# Redesigning a minibinder against glia maturation factor beta

The surface of glia maturation factor beta covered by this binder comprised a helix, the N-terminal loop and neighbouring strands. The helix and loop offered methionine, leucine and valine side chains, while charged residues lay toward the strands.

Target sequence: MSESLVVCDVAEDLVEKLRKFRFRKETHNAAIIMKIDKDERLVVLDEELEGVSPDELKDELPERQPRFIVYSYKYQHDDGRVSYPLCFIFSSPVGCKPEQQMMYAGSKNKLVQTAELTKVFEIRNTEDLTEEWLREKLGFFH

Starting binder, 77 residues: GRLEELLEQARRLGPESPPTEVKELFEQAWEIQFQFDQEVVRQAGVMDPEELAELKRQFEETILELFEILFRRMQNQ

Predicted complex (target, then binder):
């Protein structure tokens, strides 16, 4: 077994939380924010949020540290339909330490596969996470 | 292609290589990964699924080897 220096495993309790989140039936915005524990080399829970808009979610992100987010967003379509797409967002702001960025970049695909998500977006400044940006990104999935 | 060229550049790094060179290689690799991920989305439903899966596997193997080299070099200063 080769041990990767940059690819972190996903903590078992987080795996279960992601599974439950994917099958949630609530009709409000919700987010799971995740981080890498460098010493344990694990992706772990940072914070759970309910009822947060994209702009409020942005305010919960560190400006100089990376984070992974799974976000259930209440999407109101132009025709009046409402859906709840699940998004994976990788926040990797400029100014992060290169070693942090490498660990997050290396771990992203394993985490995305674990979460079983297909809508994967990246921001490089926390200020880029806006409702307008998210709706634009999600609009490609109509 | 471009990713393999970056991998060869990373393999030529030594203990004396400046940290800025390591960071620049990482930033280039990270951009390539981003572009590849976008291309995978565009090819879903168009390209043969087994062919796409093999392309993803090959890409991931190469990009992770590159990240491992760069990470190790950065830890050594």
């Amino acid at each position: 077994m080769s041990e990767s220096l940059v690819v972190c495993d996903v903590a078992e309790d987080l795996v279960e939380k992601l599974r439950k989140f994917r099958f949630r039936k609530e009709t409000h915005n919700a987010a799971i924010i995740m981080k890498i524990d460098k010493d344990e080399r694990l992706v772990v829970l940072d914070e759970e949020l309910e009822g947060v808009s994209p702009d409020e979610l942005k305010d919960e992100l560190p400006e100089r540290q990376p984070r992974f987010i799974v976000y259930s967003y209440k999407y109101q379509h132009d025709d009046g339909r409402v859906s709840y797409p699940l998004c994976f967002i990788f926040s990797s702001p400029v100014g992060c330490k290169p070693e942090q960025q490498m660990m997050y970049a290396g771990s992203k695909n394993k985490l995305v596969q674990t979460a079983e998500l297909t809508k994967v977006f990246e921001i490089r400044n926390t200020e880029d996470l806006t409702e307008e940006w998210l709706r634009e990104k999600l609009g490609f999935f109509h | 292609g471009r990713l393999e060229e970056l991998l060869e550049q990373a393999r030529r790094l030594g203990p004396e290589s400046p940290p800025t060179e390591v960071k620049e290689l990482f930033e280039q690799a990270w951009e390539i990964q981003f572009q590849f991920d976008q291309e995978v989305v565009r090819q879903a439903g168009v390209m043969d699924p087994e062919e796409l899966a093999e392309l993803k596997r090959q890409f991931e193997e190469t990009i992770l080897e590159l990240f491992e080299i760069l990470f190790r070099r950065m830890q050594n200063q």

At the outset, binder helix 3 laid L64, F67, L70, F71 and M74 across the target's helix and loop. Helix 2 contributed the aromatic residues F26, W30 and F34, along with salt bridges from E31 to target R124 and from D37 to target K108.

All structures and binding effects here were computational predictions, not measurements. Each design made one change to the best binder so far, the incumbent, and was compared with it.

## Design 1: Q75K

Q75K, near the end of binder helix 3, was predicted to be tolerated. The glutamine had only grazed target L5 and E99, and the lysine found no lasting partner, despite the negative charge on E99. Binder E68 lost its packing against target L5, and binder M74 slipped from target P98 and E99, at no evident cost. The starting binder remained the incumbent.

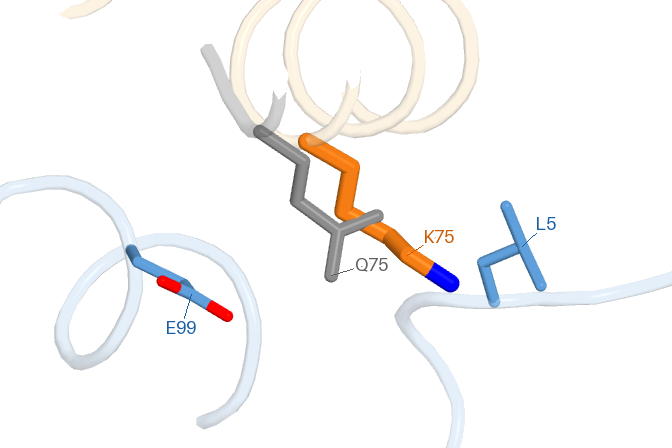
Q75K beside target L5 and E99, with the old side chain in gray, the new one in orange and target residues in blue. Here and below, any dashes link polar atoms that lie close in one sampled model; the description keeps to bonds found in a majority of the models.

## Design 2: Q33M

Predicted affinity was far lower with Q33M in binder helix 2, and the change was dropped. The glutamine had made only glancing contact with target A105, K108 and N109, yet the methionine variant could not be placed reliably on the target. A polar side chain may suit these partly polar surroundings better, but such light contacts did not explain the size of the loss.

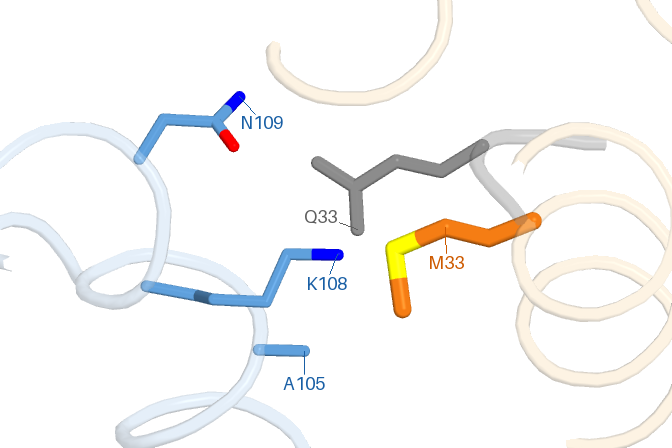
Q33M with target A105, K108 and N109.

## Design 3: D37S

D37S, a turn further along helix 2, was predicted to boost binding greatly. The aspartate had formed a salt bridge with target K108, whereas the serine rested against target E122. Binder Q33 took over from W30 as a hydrogen-bond partner of E122, W30 gained a backbone hydrogen bond with target R124, and binder F26 reached target P98.

A carboxylate near E122 may have cost more through repulsion than its salt bridge returned, so that a neutral residue let the helix settle against the strand. This design became the incumbent.

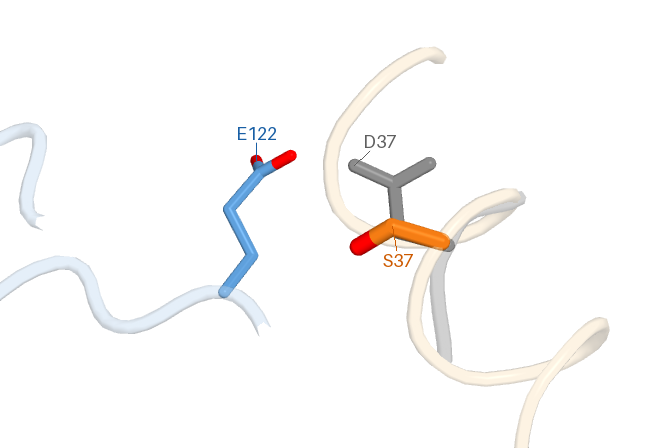
D37S next to target E122, with the old binder superimposed on the new pose.

## Design 4: V41F

The design carrying V41F in helix 2 underperformed in silico. In the incumbent, the valine sat against target F121 and F140. Phenylalanine kept both and added K137 and F141, while binder W30 and E31 also gained contacts. However, binder Q38 lost its hydrogen bonds to target K137 and the E122 backbone, and binder F34 left target I123. The ring probably displaced interactions worth more than those it added, and valine was retained.

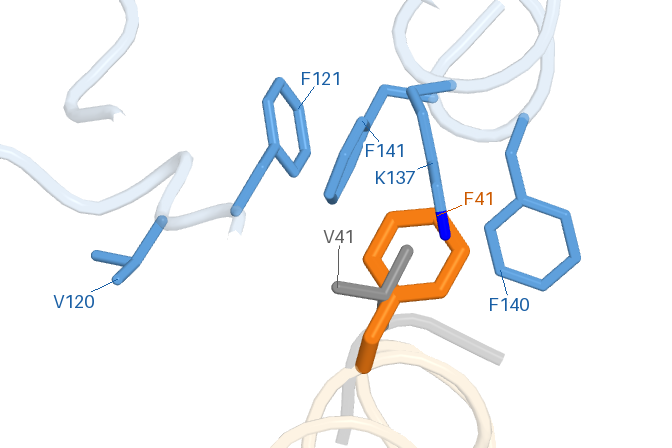
V41F among target V120, F121, K137, F140 and F141.

## Design 5: F34W

With F34W, in the middle of helix 2, predicted affinity was higher. Tryptophan lay against the same target residues as phenylalanine had: E122, I123 and R124. Nearby, binder W30 exchanged its contacts with target S92 and R124 for F90 and A105, and binder E31 gained a salt bridge to R124.

The broader indole may have covered the strand more fully, or the benefit may have come through its rearranged neighbours. W34 joined S37 in the incumbent.

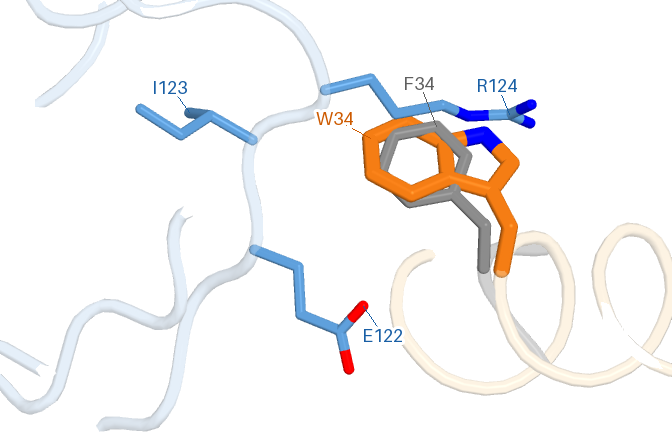
F34W against target E122, I123 and R124.

## Design 6: F26P

F26P, early in helix 2, was predicted to be severely damaging. The phenylalanine had covered P98, Q101 and M102 on the target helix, and with proline no credible complex emerged. Proline both removes the aromatic surface and lacks the amide hydrogen needed for helical hydrogen bonding, so either effect could have been responsible. The incumbent kept F26.

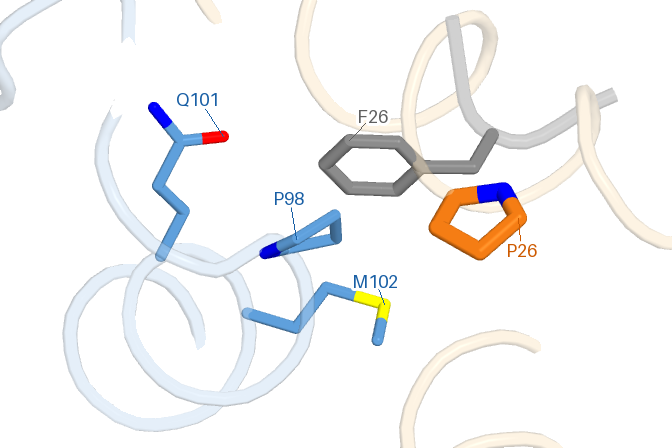
F26P with target P98, Q101 and M102.

## Design 7: G45M

G45M, in the binder loop after helix 2, left predicted affinity about the same. The glycine had shared a main-chain hydrogen bond with target F140, while the methionine leaned on target F141 instead. One interaction seems to have been traded for another of similar worth, and the change was not carried forward.

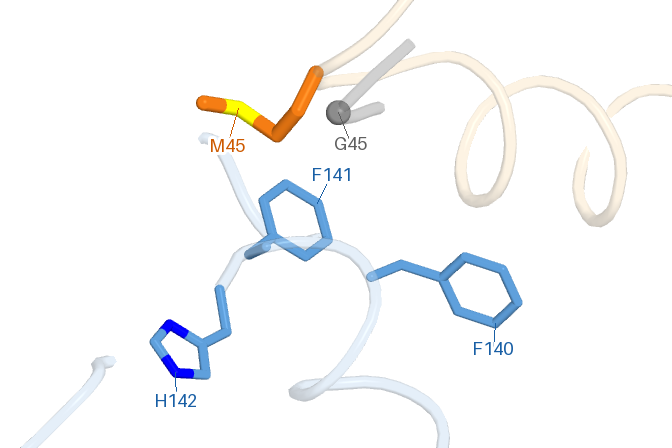
G45M near target F140, F141 and H142.

## Design 8: M74Q

In binder helix 3, M74Q was predicted to diminish binding sharply. Methionine had nestled against target P98, E99 and M102, but the glutamine variant had no dependable binding position. The two side chains are similar in length, which suggests that a polar amide was a poor match for the nonpolar surfaces of the target's proline and methionine. M74 stayed.

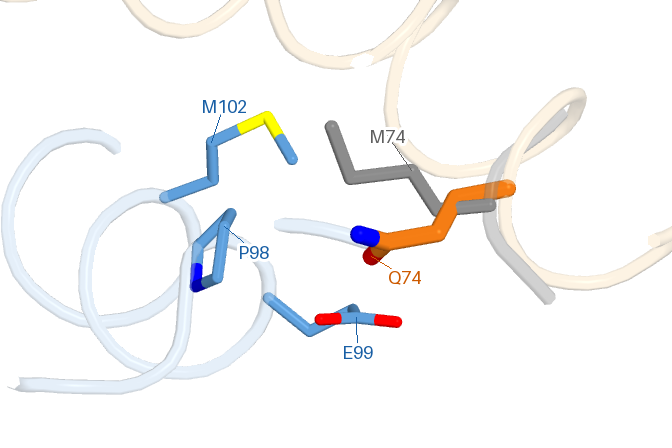
M74Q by target P98, E99 and M102, with the variant overlaid on the earlier design's pose.

## Design 9: S37N

S37N in helix 2 performed on a par with the incumbent in silico. Like serine, asparagine lay against target E122, and it also formed a hydrogen bond to that residue without a discernible benefit. Since asparagine is about the size of the original aspartate, the result supported charge removal, more than smaller size, as the source of the earlier gain. Serine was kept.

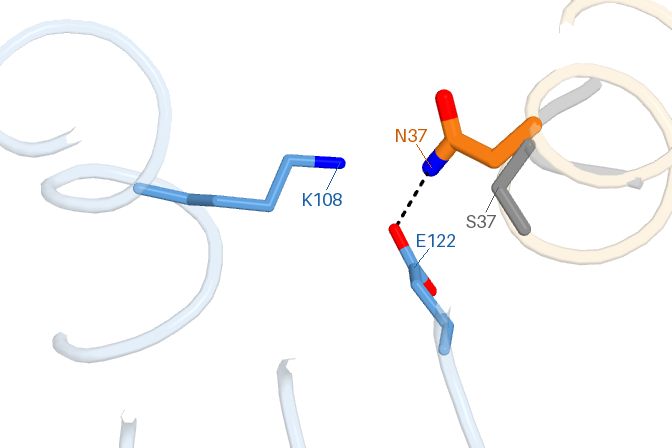
S37N with target K108 and E122.

## Design 10: Q38Y

The Q38Y design, altered at the next position in helix 2, underperformed by a wide margin in silico. Glutamine had hydrogen-bonded to target K137, and with tyrosine the binder's placement became uncertain. Tyrosine can form hydrogen bonds too, but its rigid ring may have been too bulky here, or held the hydroxyl away from the lysine. The change was discarded.

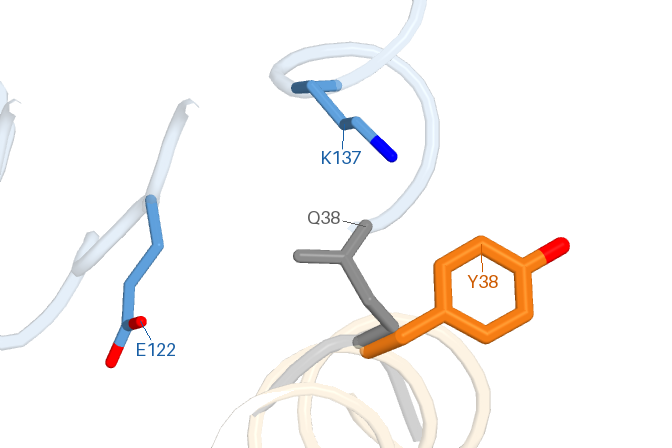
Q38Y near target E122 and K137, with the variant set onto the earlier design's pose.

## Design 11: W30Q

W30Q in helix 2 was predicted to diminish binding. The tryptophan had spanned target F90, Q101 and A105, bridging a strand and the helix, whereas glutamine offered only a hydrogen bond to Q101. Binder Q33 also lost its bond to target E122, and binder F67 shifted from target V6 to A105. The new polar contact apparently could not replace the broad aromatic one, and W30 was retained.

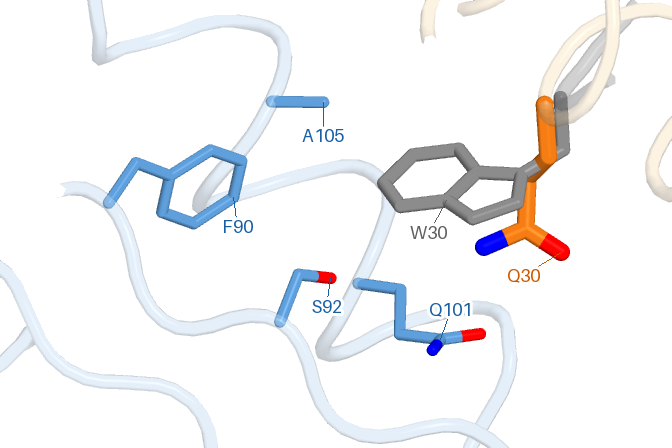
W30Q among target F90, S92, Q101 and A105.

## Design 12: Q33H

Predicted affinity was essentially unchanged by Q33H in helix 2. Histidine preserved the hydrogen bond that glutamine made to target E122. Together with the methionine result, this suggested a preference for a polar side chain, although methionine had been tried in the starting binder, before that bond appeared. The incumbent kept glutamine.

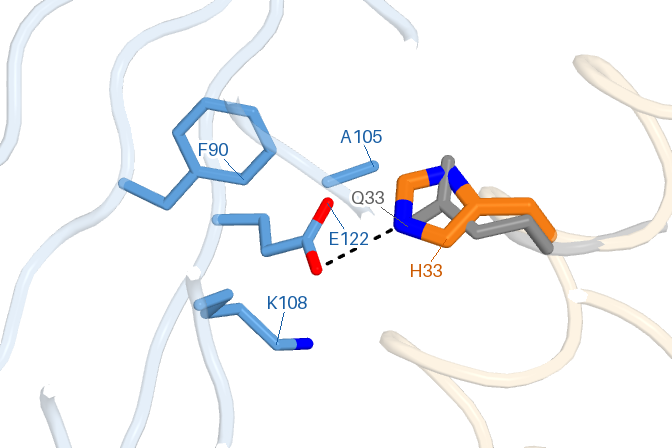
Q33H with target F90, A105, K108 and E122.

## Design 13: E68D

E68D in helix 3 was predicted to be neutral for binding. The shorter acid kept the hydrogen bonds to target S4 and to the backbone of L5 and V6, although its packing was now limited to S4. Elsewhere, binder W30 regained contacts with target S92 and R124, while binder E31 lost its salt bridge. The hydrogen bonds to the loop plausibly mattered more than side-chain length. The change was not adopted.

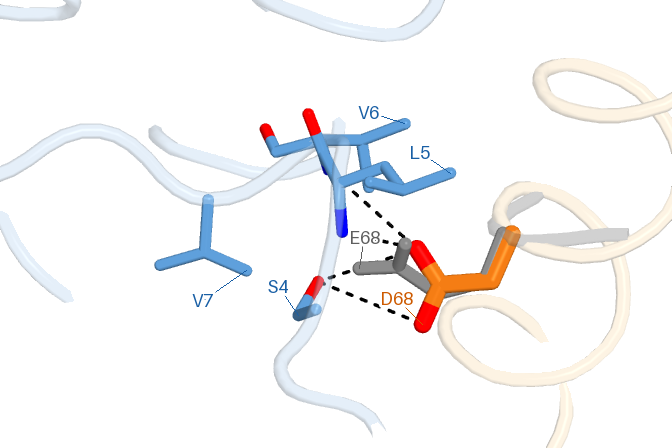
E68D alongside target S4, L5, V6 and V7.

## Design 14: R72A

The design with R72A, a turn further along helix 3, matched the incumbent in silico. Arginine had rested on target L5, which alanine scarcely reached. That contact appeared dispensable, perhaps because binder E68 and F71 also engaged L5. The incumbent was unchanged.

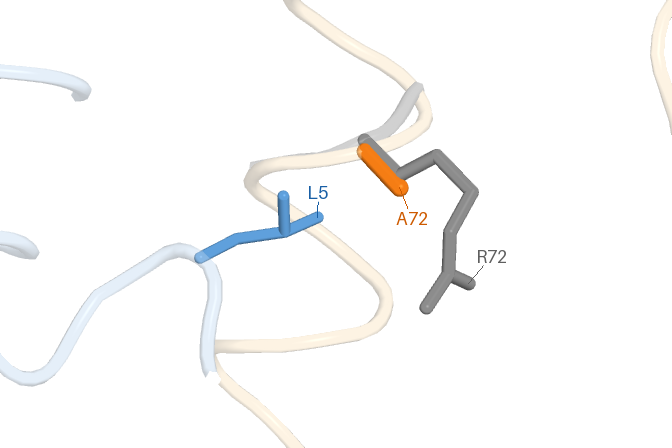
R72A beside target L5.

## Design 15: E60M

E60M, earlier in helix 3, gave much lower predicted affinity. The glutamate had lain against target N109 and hydrogen-bonded to it, and the methionine variant yielded no trustworthy arrangement of the two proteins. A thioether is a weak substitute for a carboxylate as a partner for an asparagine amide, so the lost bond was a plausible cause. E60 was kept.

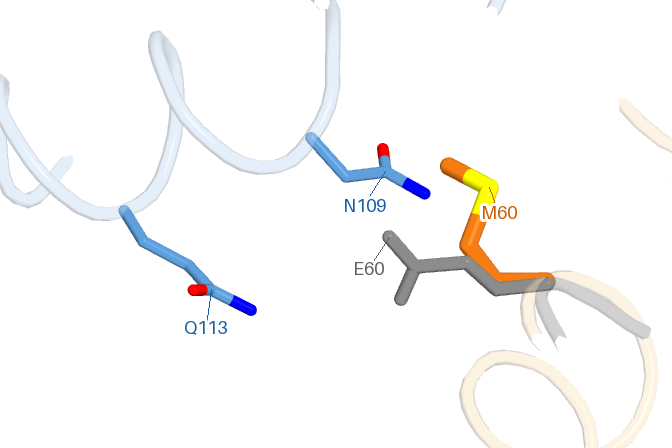
E60M near target N109 and Q113, with the variant superimposed on the earlier design's pose.

## Design 16: A44K

A44K, at the end of helix 2, was predicted to be highly damaging. Alanine had tucked against target F141, but no well-defined complex was obtained with lysine. A long, charged side chain was probably hard to accommodate where a methyl group had met an aromatic ring. Alanine remained.

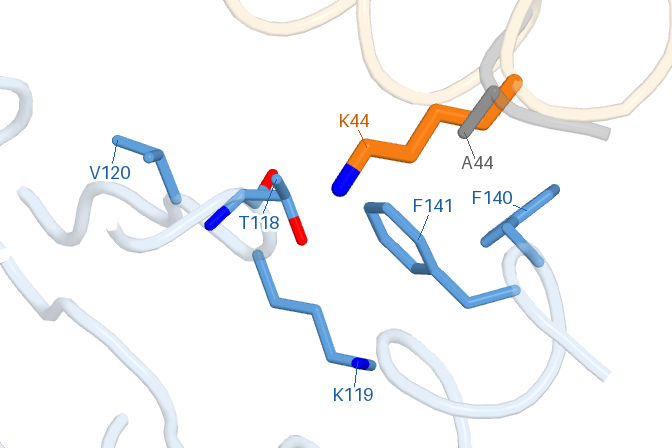
A44K with target T118, K119, V120, F140 and F141, with the variant overlaid on the earlier design's pose.

## The final binder

The best binder overall was design 5, which carried D37S and F34W. It far outperformed the starting binder in silico, and its interface was predicted with confidence.

Final sequence: GRLEELLEQARRLGPESPPTEVKELFEQAWEIQWQFSQEVVRQAGVMDPEELAELKRQFEETILELFEILFRRMQNQ

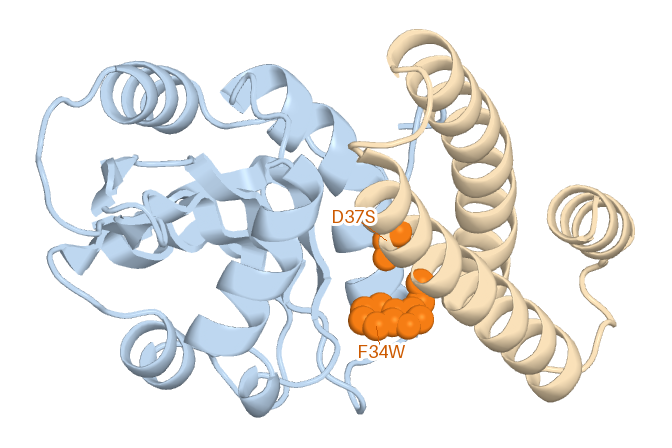
The whole final complex, with the target in pale blue, the binder in pale orange and the side chains that differ from the start as orange spheres.

## What this target wants from a binder

The predictions favored large hydrophobic side chains against the target helix, supplied by binder F26, W30 and M74. Binder L64, F67, L70 and F71 extended that surface but were never varied. Over target E122 to R124, tryptophan was preferred to phenylalanine at binder position 34. Near target F140 and F141, the binder's compact V41 and A44 fared better than the larger residues tried.

Among the binder's polar positions, the predictions favored a neutral residue at 37, either serine or asparagine, facing target E122, and glutamine or histidine at 33 to hydrogen-bond with it. They also favored keeping Q38 for target K137 and E60 for target N109. Either acid served at 68 against the target's N-terminal loop, and positions 45, 72 and 75 accepted the changes tried.

The computed results argued against a negative charge at binder position 37, proline at 26, glutamine at 30 or 74, methionine at 33 or 60, aromatic rings at 38 or 41, and lysine at 44.